# Substitutions in a minibinder against an Hsp90 activator homologue domain

The target is Activator of Hsp90 ATPase homologue 1/2-like C-terminal domain-containing protein.

Target sequence: MMIATDKTLEDMTFTINQEIHVKAPLDVTFAALLEQLGPGNETEDGKSMNMKIEPWPGGRWYRDLGDGNGHFWANVQAIKRPTLLEFSGPLFASFPLVNNVQYRLSEVAGGTLITFKHTALGLLTEKDKAGMPKGWNSMHERVRVHAEASRK

Starting binder sequence: MKNEIQQVIEQSYKEAGDHKAWRSRADELFIQRGLAKTESEAAIVYKAGLQLLLDILRSKEYNS

Here is the predicted structure of the unmutated complex.
Amino acid sequence: MMIATDKTLEDMTFTINQEIHVKAPLDVTFAALLEQLGPGNETEDGKSMNMKIEPWPGGRWYRDLGDGNGHFWANVQAIKRPTLLEFSGPLFASFPLVNNVQYRLSEVAGGTLITFKHTALGLLTEKDKAGMPKGWNSMHERVRVHAEASRK
Amino acid sequence: MKNEIQQVIEQSYKEAGDHKAWRSRADELFIQRGLAKTESEAAIVYKAGLQLLLDILRSKEYNS
């Protein structure tokens, strides 16, 4: 016998979970995270996305294209240096999409564990669902590389 | 009127075959139920409803 639970809500959401092991201290890893979310952020082609991040409660995470042009991605929902960074907002979407993005950093043997969770609700195409994990993975690899190169 | 917005979002999801149809059906239901007068108002109500549902989902994970 099968019992249906609250599947409608779960079916309406898209969730990405990743764990990134970084051979660097918490503070170095957190700084690398801010760098790669902001000025270090790149397209697949390796071009800057011109992203800015204001690392305080209510600060913006956005693309700055100059002359007041750009794209709002999120506000900082919570920040507790060096262990928590959380965003809420539309991210890349110019269509109805709501997102929560959470980074938790914890000390582990040999370095830092980043626990990443992105929860989205709204109008995502199959192309978006296939592409977003790859984009996150690419960015998180840049965080790891940056942090490990900076550990000193 | 508690949960009427949530009910519309969930009902339109169940009736729709894809995300484009989901939004269109939600707009119809919001207008039909008097929660919006126009498609533009319905879009605002739809986005607010999505945020409410996301907050509910995150709240259920509160003690994790």
């Amino acid at each position: 016998m099968m019992i249906a639970t609250d599947k409608t809500l779960e079916d309406m959401t898209f969730t990405i979970n990743q764990e990134i092991h970084v051979k660097a201290p918490l503070d170095v890893t957190f700084a690398a995270l801010l760098e790669q979310l902001g000025p270090g952020n790149e397209t697949e082609d390796g071009k800057s996305m011109n992203m800015k991040i204001e690392p305080w409660p209510g600060g913006r995470w956005y693309r700055d294209l100059g002359d007041g042009n750009g794209h709002f991605w999120a506000n900082v929902q919570a920040i507790k240096r060096p262990t928590l960074l959380e965003f809420s907002g539309p991210l890349f979407a110019s269509f109805p999409l709501v997102n929560n993005v959470q980074y938790r950093l914890s000390e582990v043997a040999g370095g830092t564990l980043i626990t990443f969770k992105h929860t989205a609700l709204g109008l995502l195409t199959e192309k978006d669902k296939a592409g977003m994990p790859k984009g996150w993975n690419s960015m998180h690899e840049r965080v790891r590389v940056h942090a490990e190169a900076s550990r000193k | 009127m508690k949960n009427e917005i949530q009910q519309v979002i969930e009902q339109s999801y169940k009736e729709a075959g894809d995300h484009k149809a989901w939004r269109s059906r939600a707009d119809e239901l919001f207008i039909q139920r008097g929660l919006a007068k126009t498609e533009s108002e319905a879009a605002i109500v739809y986005k607010a409803g999505l945020q409410l549902l996301l907050d509910i989902l995150r709240s259920k994970e509160y003690n994790s």

Every structure and outcome here comes from computed predictions of the interface, and none from measurement.

## Tyr13→Lys + Tyr46→Ile

Each mutant is built on and compared with the template, the best binder so far. Initially this is the starting design, which has no reliable placement on the target and so no assignable contacts. What happens when its tyrosines in helices 1 and 3 become a cation and a branched aliphatic residue?

Prediction: The predicted effect is negative. The mutant also lacks a reliable placement, so contacts cannot explain why.

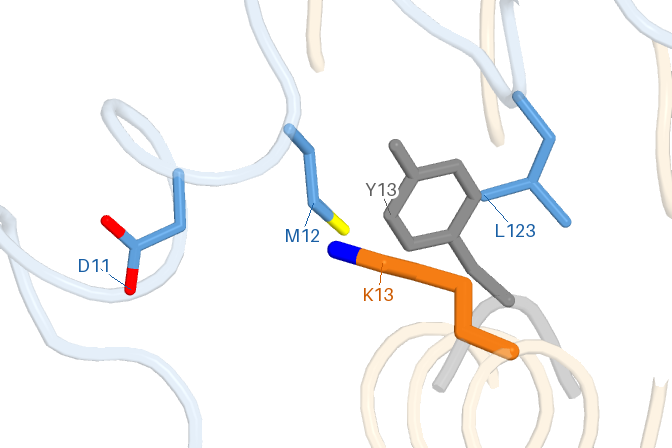
Tyr13→Lys near target Asp11, Met12 and Leu123, with the old binder overlaid on the new pose (old side chain gray, new one orange, target residues blue). Throughout, dashed lines are the polar contacts of just the one model drawn; the description keeps to bonds found in a majority of the models.

## Ile9→Leu + Lys14→Tyr + Lys47→Tyr

Does it help to reshape Ile9 and replace lysines in helices 1 and 3 with aromatic rings?

Prediction: Predicted affinity falls. Trading positive charge for aromatic surface leaves the binding mode uncertain.

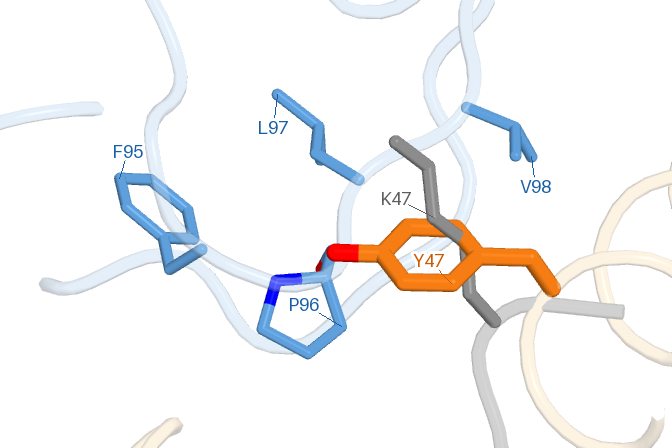
Lys47→Tyr with target Phe95, Pro96, Leu97 and Val98.

## Tyr13→Leu + Ser59→Trp

What if helix 1 loses an aromatic ring while a small serine late in helix 3 becomes a bulky tryptophan?

Prediction: The pair is expected to hurt, and no dependable interface emerges.

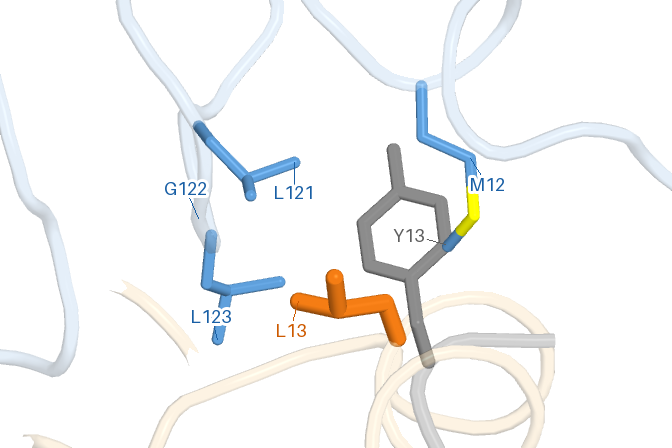
Tyr13→Leu near target Met12, Leu121, Gly122 and Leu123, with the old binder overlaid on the new pose.

## Gln11→Glu + Asp18→Asn

Helix 1 gains a negative charge and the following loop loses one, with little change in shape. How does the binder fare?

Prediction: Moving the charge has a negative predicted effect, with no trustworthy contacts to account for it.

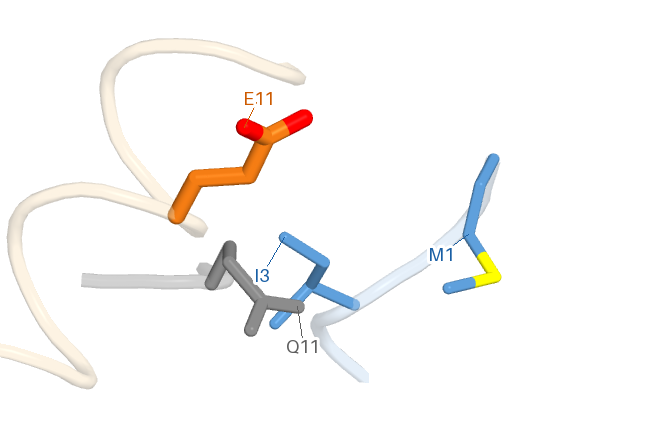
Gln11→Glu with target Met1 and Ile3.

## Trp22→Met + Leu54→Tyr + Lys60→His

What follows when a flexible methionine replaces the indole in helix 2, and helix 3 acquires a phenol and an imidazole?

Prediction: Predicted affinity falls, and where the binder sits remains unclear.

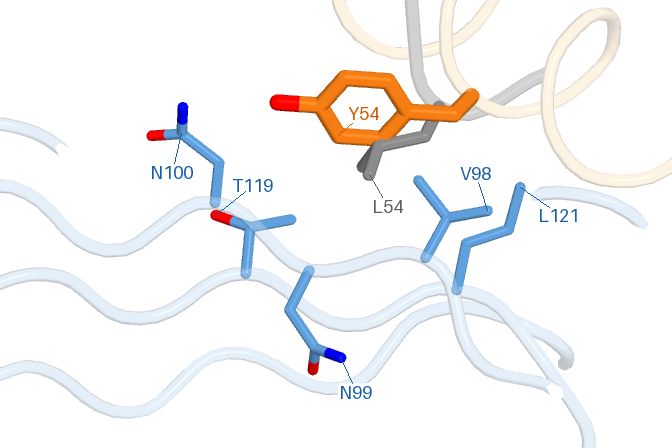
Leu54→Tyr with target Val98, Asn99, Asn100, Thr119 and Leu121.

## Ile9→Thr + Tyr13→His

These positions lie about a turn apart on helix 1. What does making both smaller and more polar do?

Prediction: It is expected to hurt. Lost hydrophobic surface may matter, though no reliable complex supports that inference.

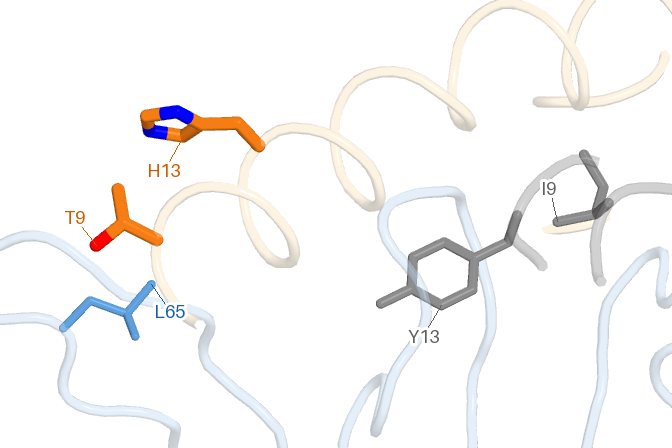
Tyr13→His and Ile9→Thr near target Leu65, with the old binder overlaid on the new pose.

## Glu10→Met + His19→Ile + Leu50→Met

Suppose polar residues in helices 1 and 2 turn hydrophobic, and a leucine in helix 3 becomes a more flexible methionine. Which way does predicted affinity move?

Prediction: It falls. The extra nonpolar surface does not settle the binder onto the target.

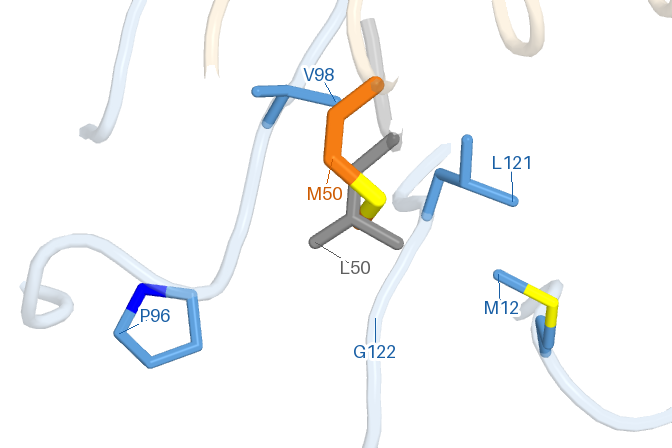
Leu50→Met with target Met12, Pro96, Val98, Leu121 and Gly122.

## Trp22→Phe + Leu57→Arg

What comes of a smaller aromatic ring in helix 2 and a long, positively charged side chain in helix 3?

Prediction: Together they have a negative predicted effect. The docking stays uncertain, and their separate contributions are unknown.

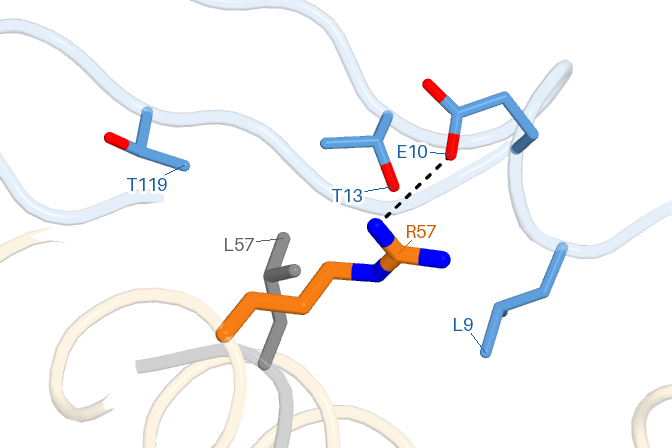
Leu57→Arg with target Leu9, Glu10, Thr13 and Thr119.

## Lys47→Leu + Leu54→Glu

Helix 3 loses a positive charge and gains a negative one two turns later, in place of a leucine. Does that help or hurt?

Prediction: This mutant is expected to hurt, with no credible interface to show why.

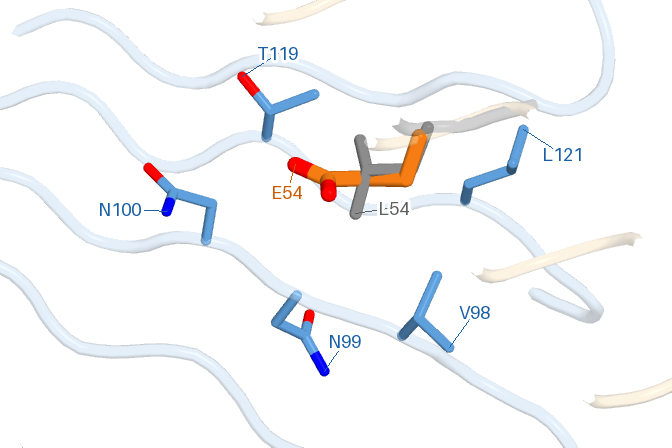
Leu54→Glu with target Val98, Asn99, Asn100, Thr119 and Leu121.

## Leu50→Tyr + Leu53→Lys

What if neighbouring leucines on one face of helix 3 become a larger aromatic and a charged residue?

Prediction: Predicted affinity falls. Disrupting an aliphatic patch is a possible cause, but the placement is too doubtful to tell.

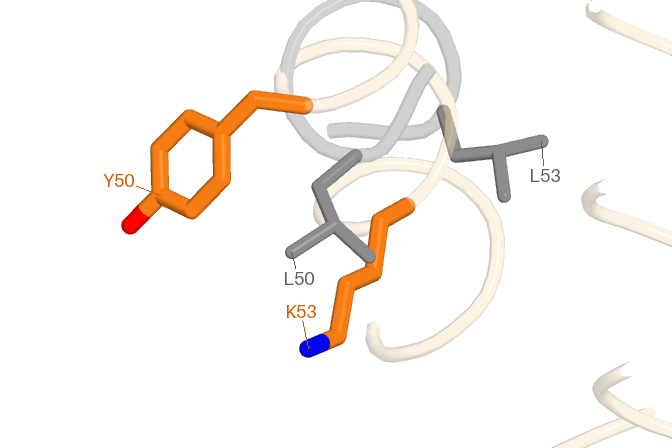
Leu50→Tyr and Leu53→Lys, with the old binder overlaid on the new pose and no target residue near enough to draw.

## Glu10→Leu + Tyr46→Trp

How does the binder respond to losing an acid in helix 1 and enlarging an aromatic in helix 3?

Prediction: Predicted affinity is about the same, and the binding mode is still unresolved. The starting design remains the template.

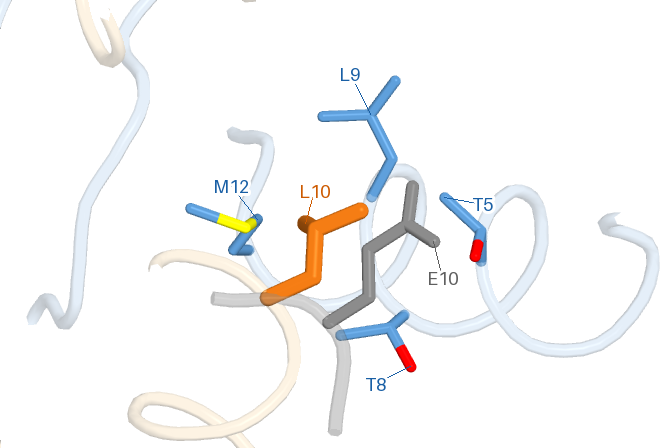
Glu10→Leu with target Thr5, Thr8, Leu9 and Met12.

## His19→Asn + Gln51→Glu

A small amide replaces the imidazole in helix 2, while an amide in helix 3 becomes an acid. What is the effect?

Prediction: The predicted effect is negative, for reasons the uncertain structure cannot reveal.

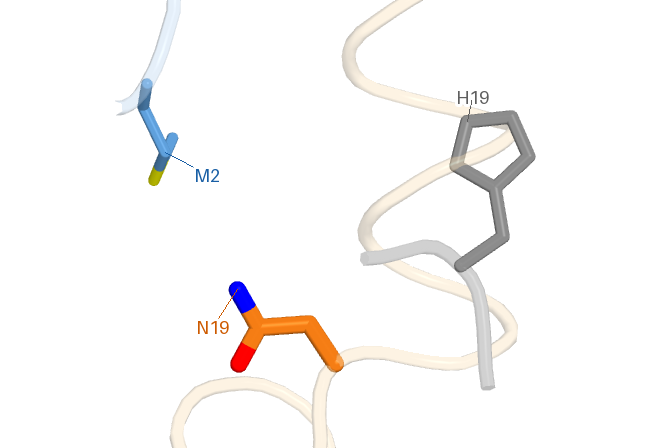
His19→Asn near target Met2, with the old binder overlaid on the new pose.

## His19→Phe + Gln51→Trp

What if those same positions take large, hydrophobic aromatics?

Prediction: These are expected to hurt too, again without a dependable placement. Neither the polar nor the aromatic pair matches the original residues.

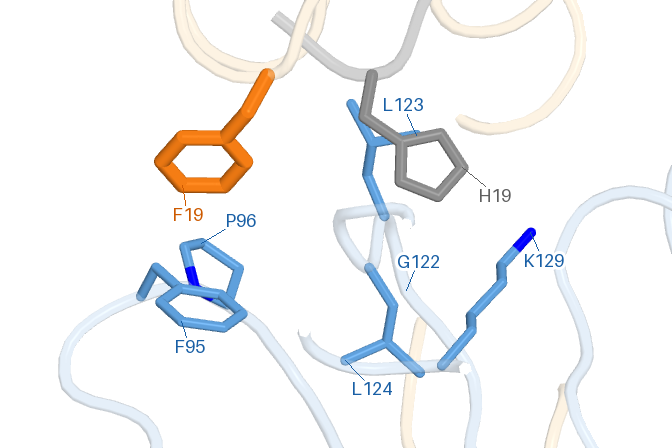
His19→Phe with target Phe95, Pro96, Gly122, Leu123, Leu124 and Lys129.

## Tyr46→Leu + Leu57→Arg

In helix 3, a tyrosine shrinks to an aliphatic residue and a leucine three turns later becomes a charged hydrogen-bond donor. How does this compare with the starting design?

Prediction: Predicted affinity rises sharply, and this mutant becomes the template. The binder now has a well-defined position. Its Leu46 rests against target Pro96 in a loop, while its Arg57 lies against target Leu9 and Thr13 and hydrogen-bonds to the latter.

Leucine may fit the proline ring better than tyrosine or tryptophan does, and arginine offers a nonpolar stem with a polar tip. Yet Arg57 appeared earlier in a losing mutant, as did the similar Ile46, so accompanying substitutions seem to matter. Neither change earns the credit alone.

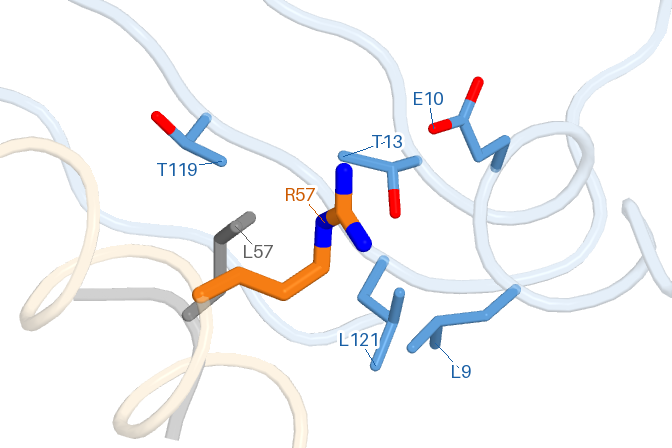
Leu57→Arg with target Leu9, Glu10, Thr13, Thr119 and Leu121.

## Trp22→Phe + Gln51→Met + Glu61→Thr

In the template, Trp22 of helix 2 contacts target Met12, Pro96, Gly122 and Leu123. On helix 3, Gln51 grazes target Val98, and Glu61 forms a salt bridge with target Lys117. What does replacing all three do?

Prediction: The predicted effect is positive, and all three enter the template. Phe22 keeps target Pro96 and Leu123, Met51 sits against target Val98, and Thr61 only brushes target Lys117.

Elsewhere, binder Tyr13 gains a hydrogen bond to the backbone of target Asp11. Binder His19 exchanges its hydrogen bond to the backbone of target Leu123 for one to target Asp128, and also meets target Thr125. Perhaps the smaller ring lets its neighbours settle differently, although Phe22 was part of a losing mutant when position 46 was still tyrosine. No substitution is isolated, but this combination can evidently spare the salt bridge.

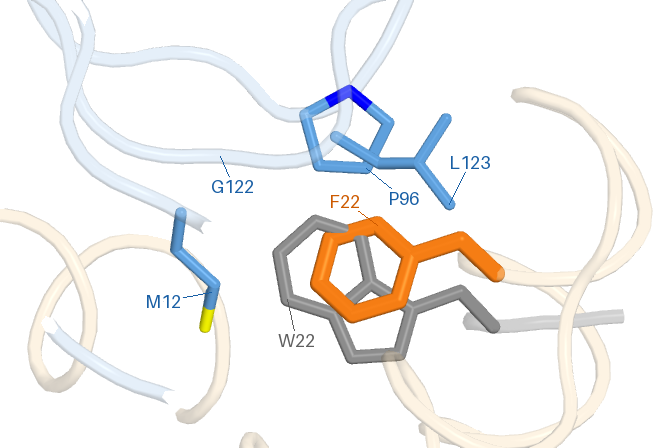
Trp22→Phe with target Met12, Pro96, Gly122 and Leu123.

## Tyr13→Met + Arg58→Tyr

Binder Tyr13 in helix 1 hydrogen-bonds to target Asp11, including its backbone, and lies against target Asp11, Met12 and Leu123. Binder Arg58 in helix 3 forms a salt bridge with target Glu86, hydrogen-bonds to target Asn100 and touches target Thr119. How do methionine and tyrosine fare here?

Prediction: Predicted affinity falls steeply, and the binder loses its defined placement. Methionine has no hydroxyl to offer the aspartate, and tyrosine has no positive charge for the glutamate. Either loss, or both, could be responsible.

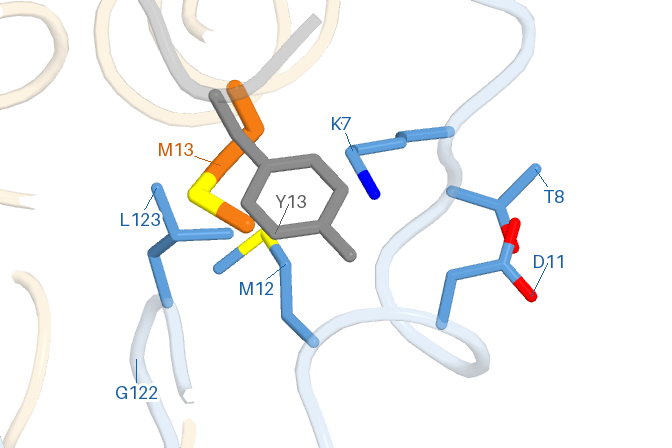
Tyr13→Met with target Lys7, Thr8, Asp11, Met12, Gly122 and Leu123.

## Ser40→Ala + Met51→Gln

In helix 3, Ser40 makes no consistent target contact, while Met51 leans on target Val98. What happens with alanine at the first and the original glutamine at the second?

Prediction: The pair is expected to help and is carried into the template. Ala40 likewise has no lasting contact, and Gln51 still meets target Val98, so the contacts do not explain the gain. Alanine may stabilize the helix. The result also suggests that methionine was not essential to the earlier improvement.

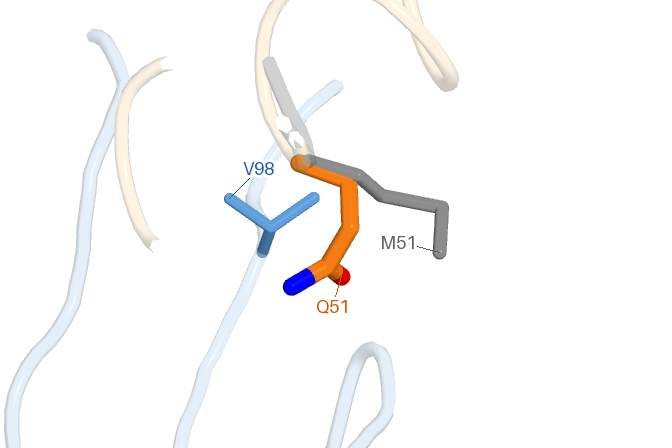
Met51→Gln with target Val98.

## Ile9→Ser + Phe22→Ala

Binder Ile9 in helix 1 touches target Met12, and Phe22 in helix 2 covers target Pro96 and Leu123. What do much smaller side chains do?

Prediction: The predicted effect is strongly negative, and the binder can no longer be placed reliably. Serine and alanine probably leave this hydrophobic surface poorly covered, though their shares cannot be separated.

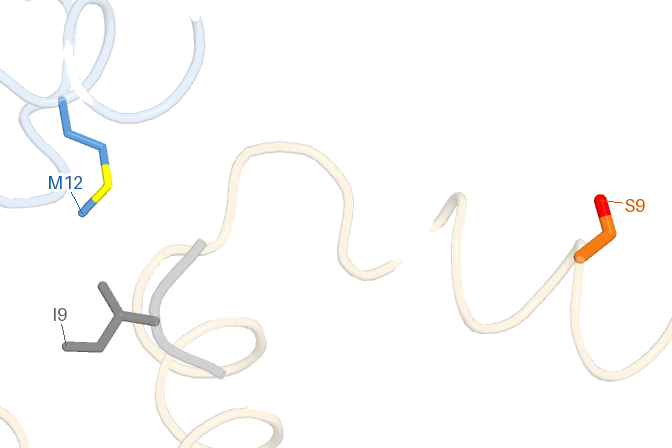
Ile9→Ser near target Met12, with the mutant overlaid on the template's pose.

## Lys2→Asn + Leu53→Met

Lys2, in the binder's opening loop, forms a salt bridge with target Asp6. Leu53 in helix 3 sits against target Leu9 and Leu121. What follows from removing the charge and swapping leucine for methionine?

Prediction: Predicted affinity is essentially unchanged, and the template stays. Asn2 makes no consistent contact, while Met53 keeps both target leucines and reaches target Met12. The changes may offset each other, or both may matter little.

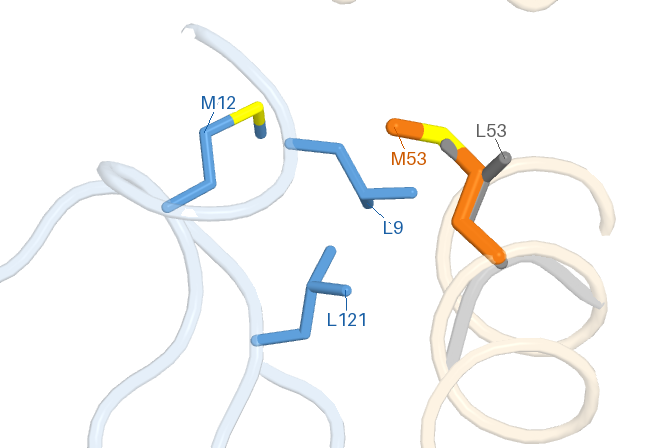
Leu53→Met with target Leu9, Met12 and Leu121.

## The resulting design and what the target wants

The best design carries Trp22→Phe + Ser40→Ala + Tyr46→Leu + Leu57→Arg + Glu61→Thr. Its predicted affinity is far above that of the start, and its interface is modelled with confidence.

Final binder sequence: MKNEIQQVIEQSYKEAGDHKAFRSRADELFIQRGLAKTEAEAAIVLKAGLQLLLDIRRSKTYNS

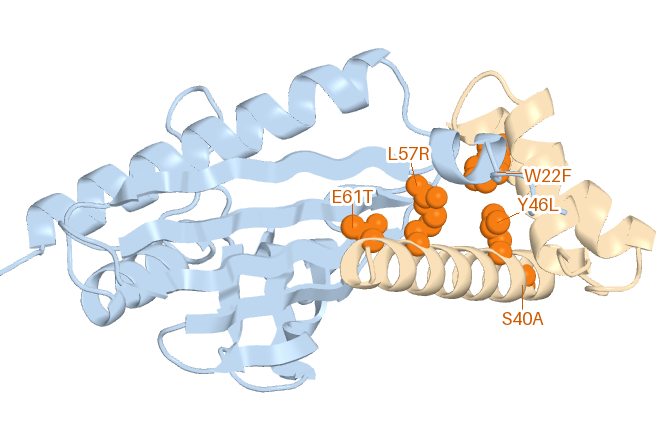
The final complex, with the target pale blue, the binder pale orange and side chains that differ from the start as orange spheres.

The predictions favor hydrophobic side chains over target Leu9, Met12, Pro96, Val98, Leu121 and Leu123. The binder supplies Ile9, Phe22 and a stripe of leucines at 46, 50, 53 and 54, with Gln51 also against target Val98. Moderate bulk seems to suit positions 22 and 46.

Around this patch, they favor side chains that combine packing with hydrogen bonding: binder Tyr13 for target Asp11, His19 for target Asp128, Arg57 for target Thr13, and Arg58 for target Asn100, with its charge paired to target Glu86. Salt bridges from binder positions 2 and 61 appear dispensable.

The predictions disfavor shrinking binder positions 9 and 22 to serine and alanine, replacing Tyr13 and Arg58, and putting charges into the leucine stripe. Every mutant combines substitutions, so these preferences are inferred, and the last is the most tentative because it rests on mutants without a reliable placement.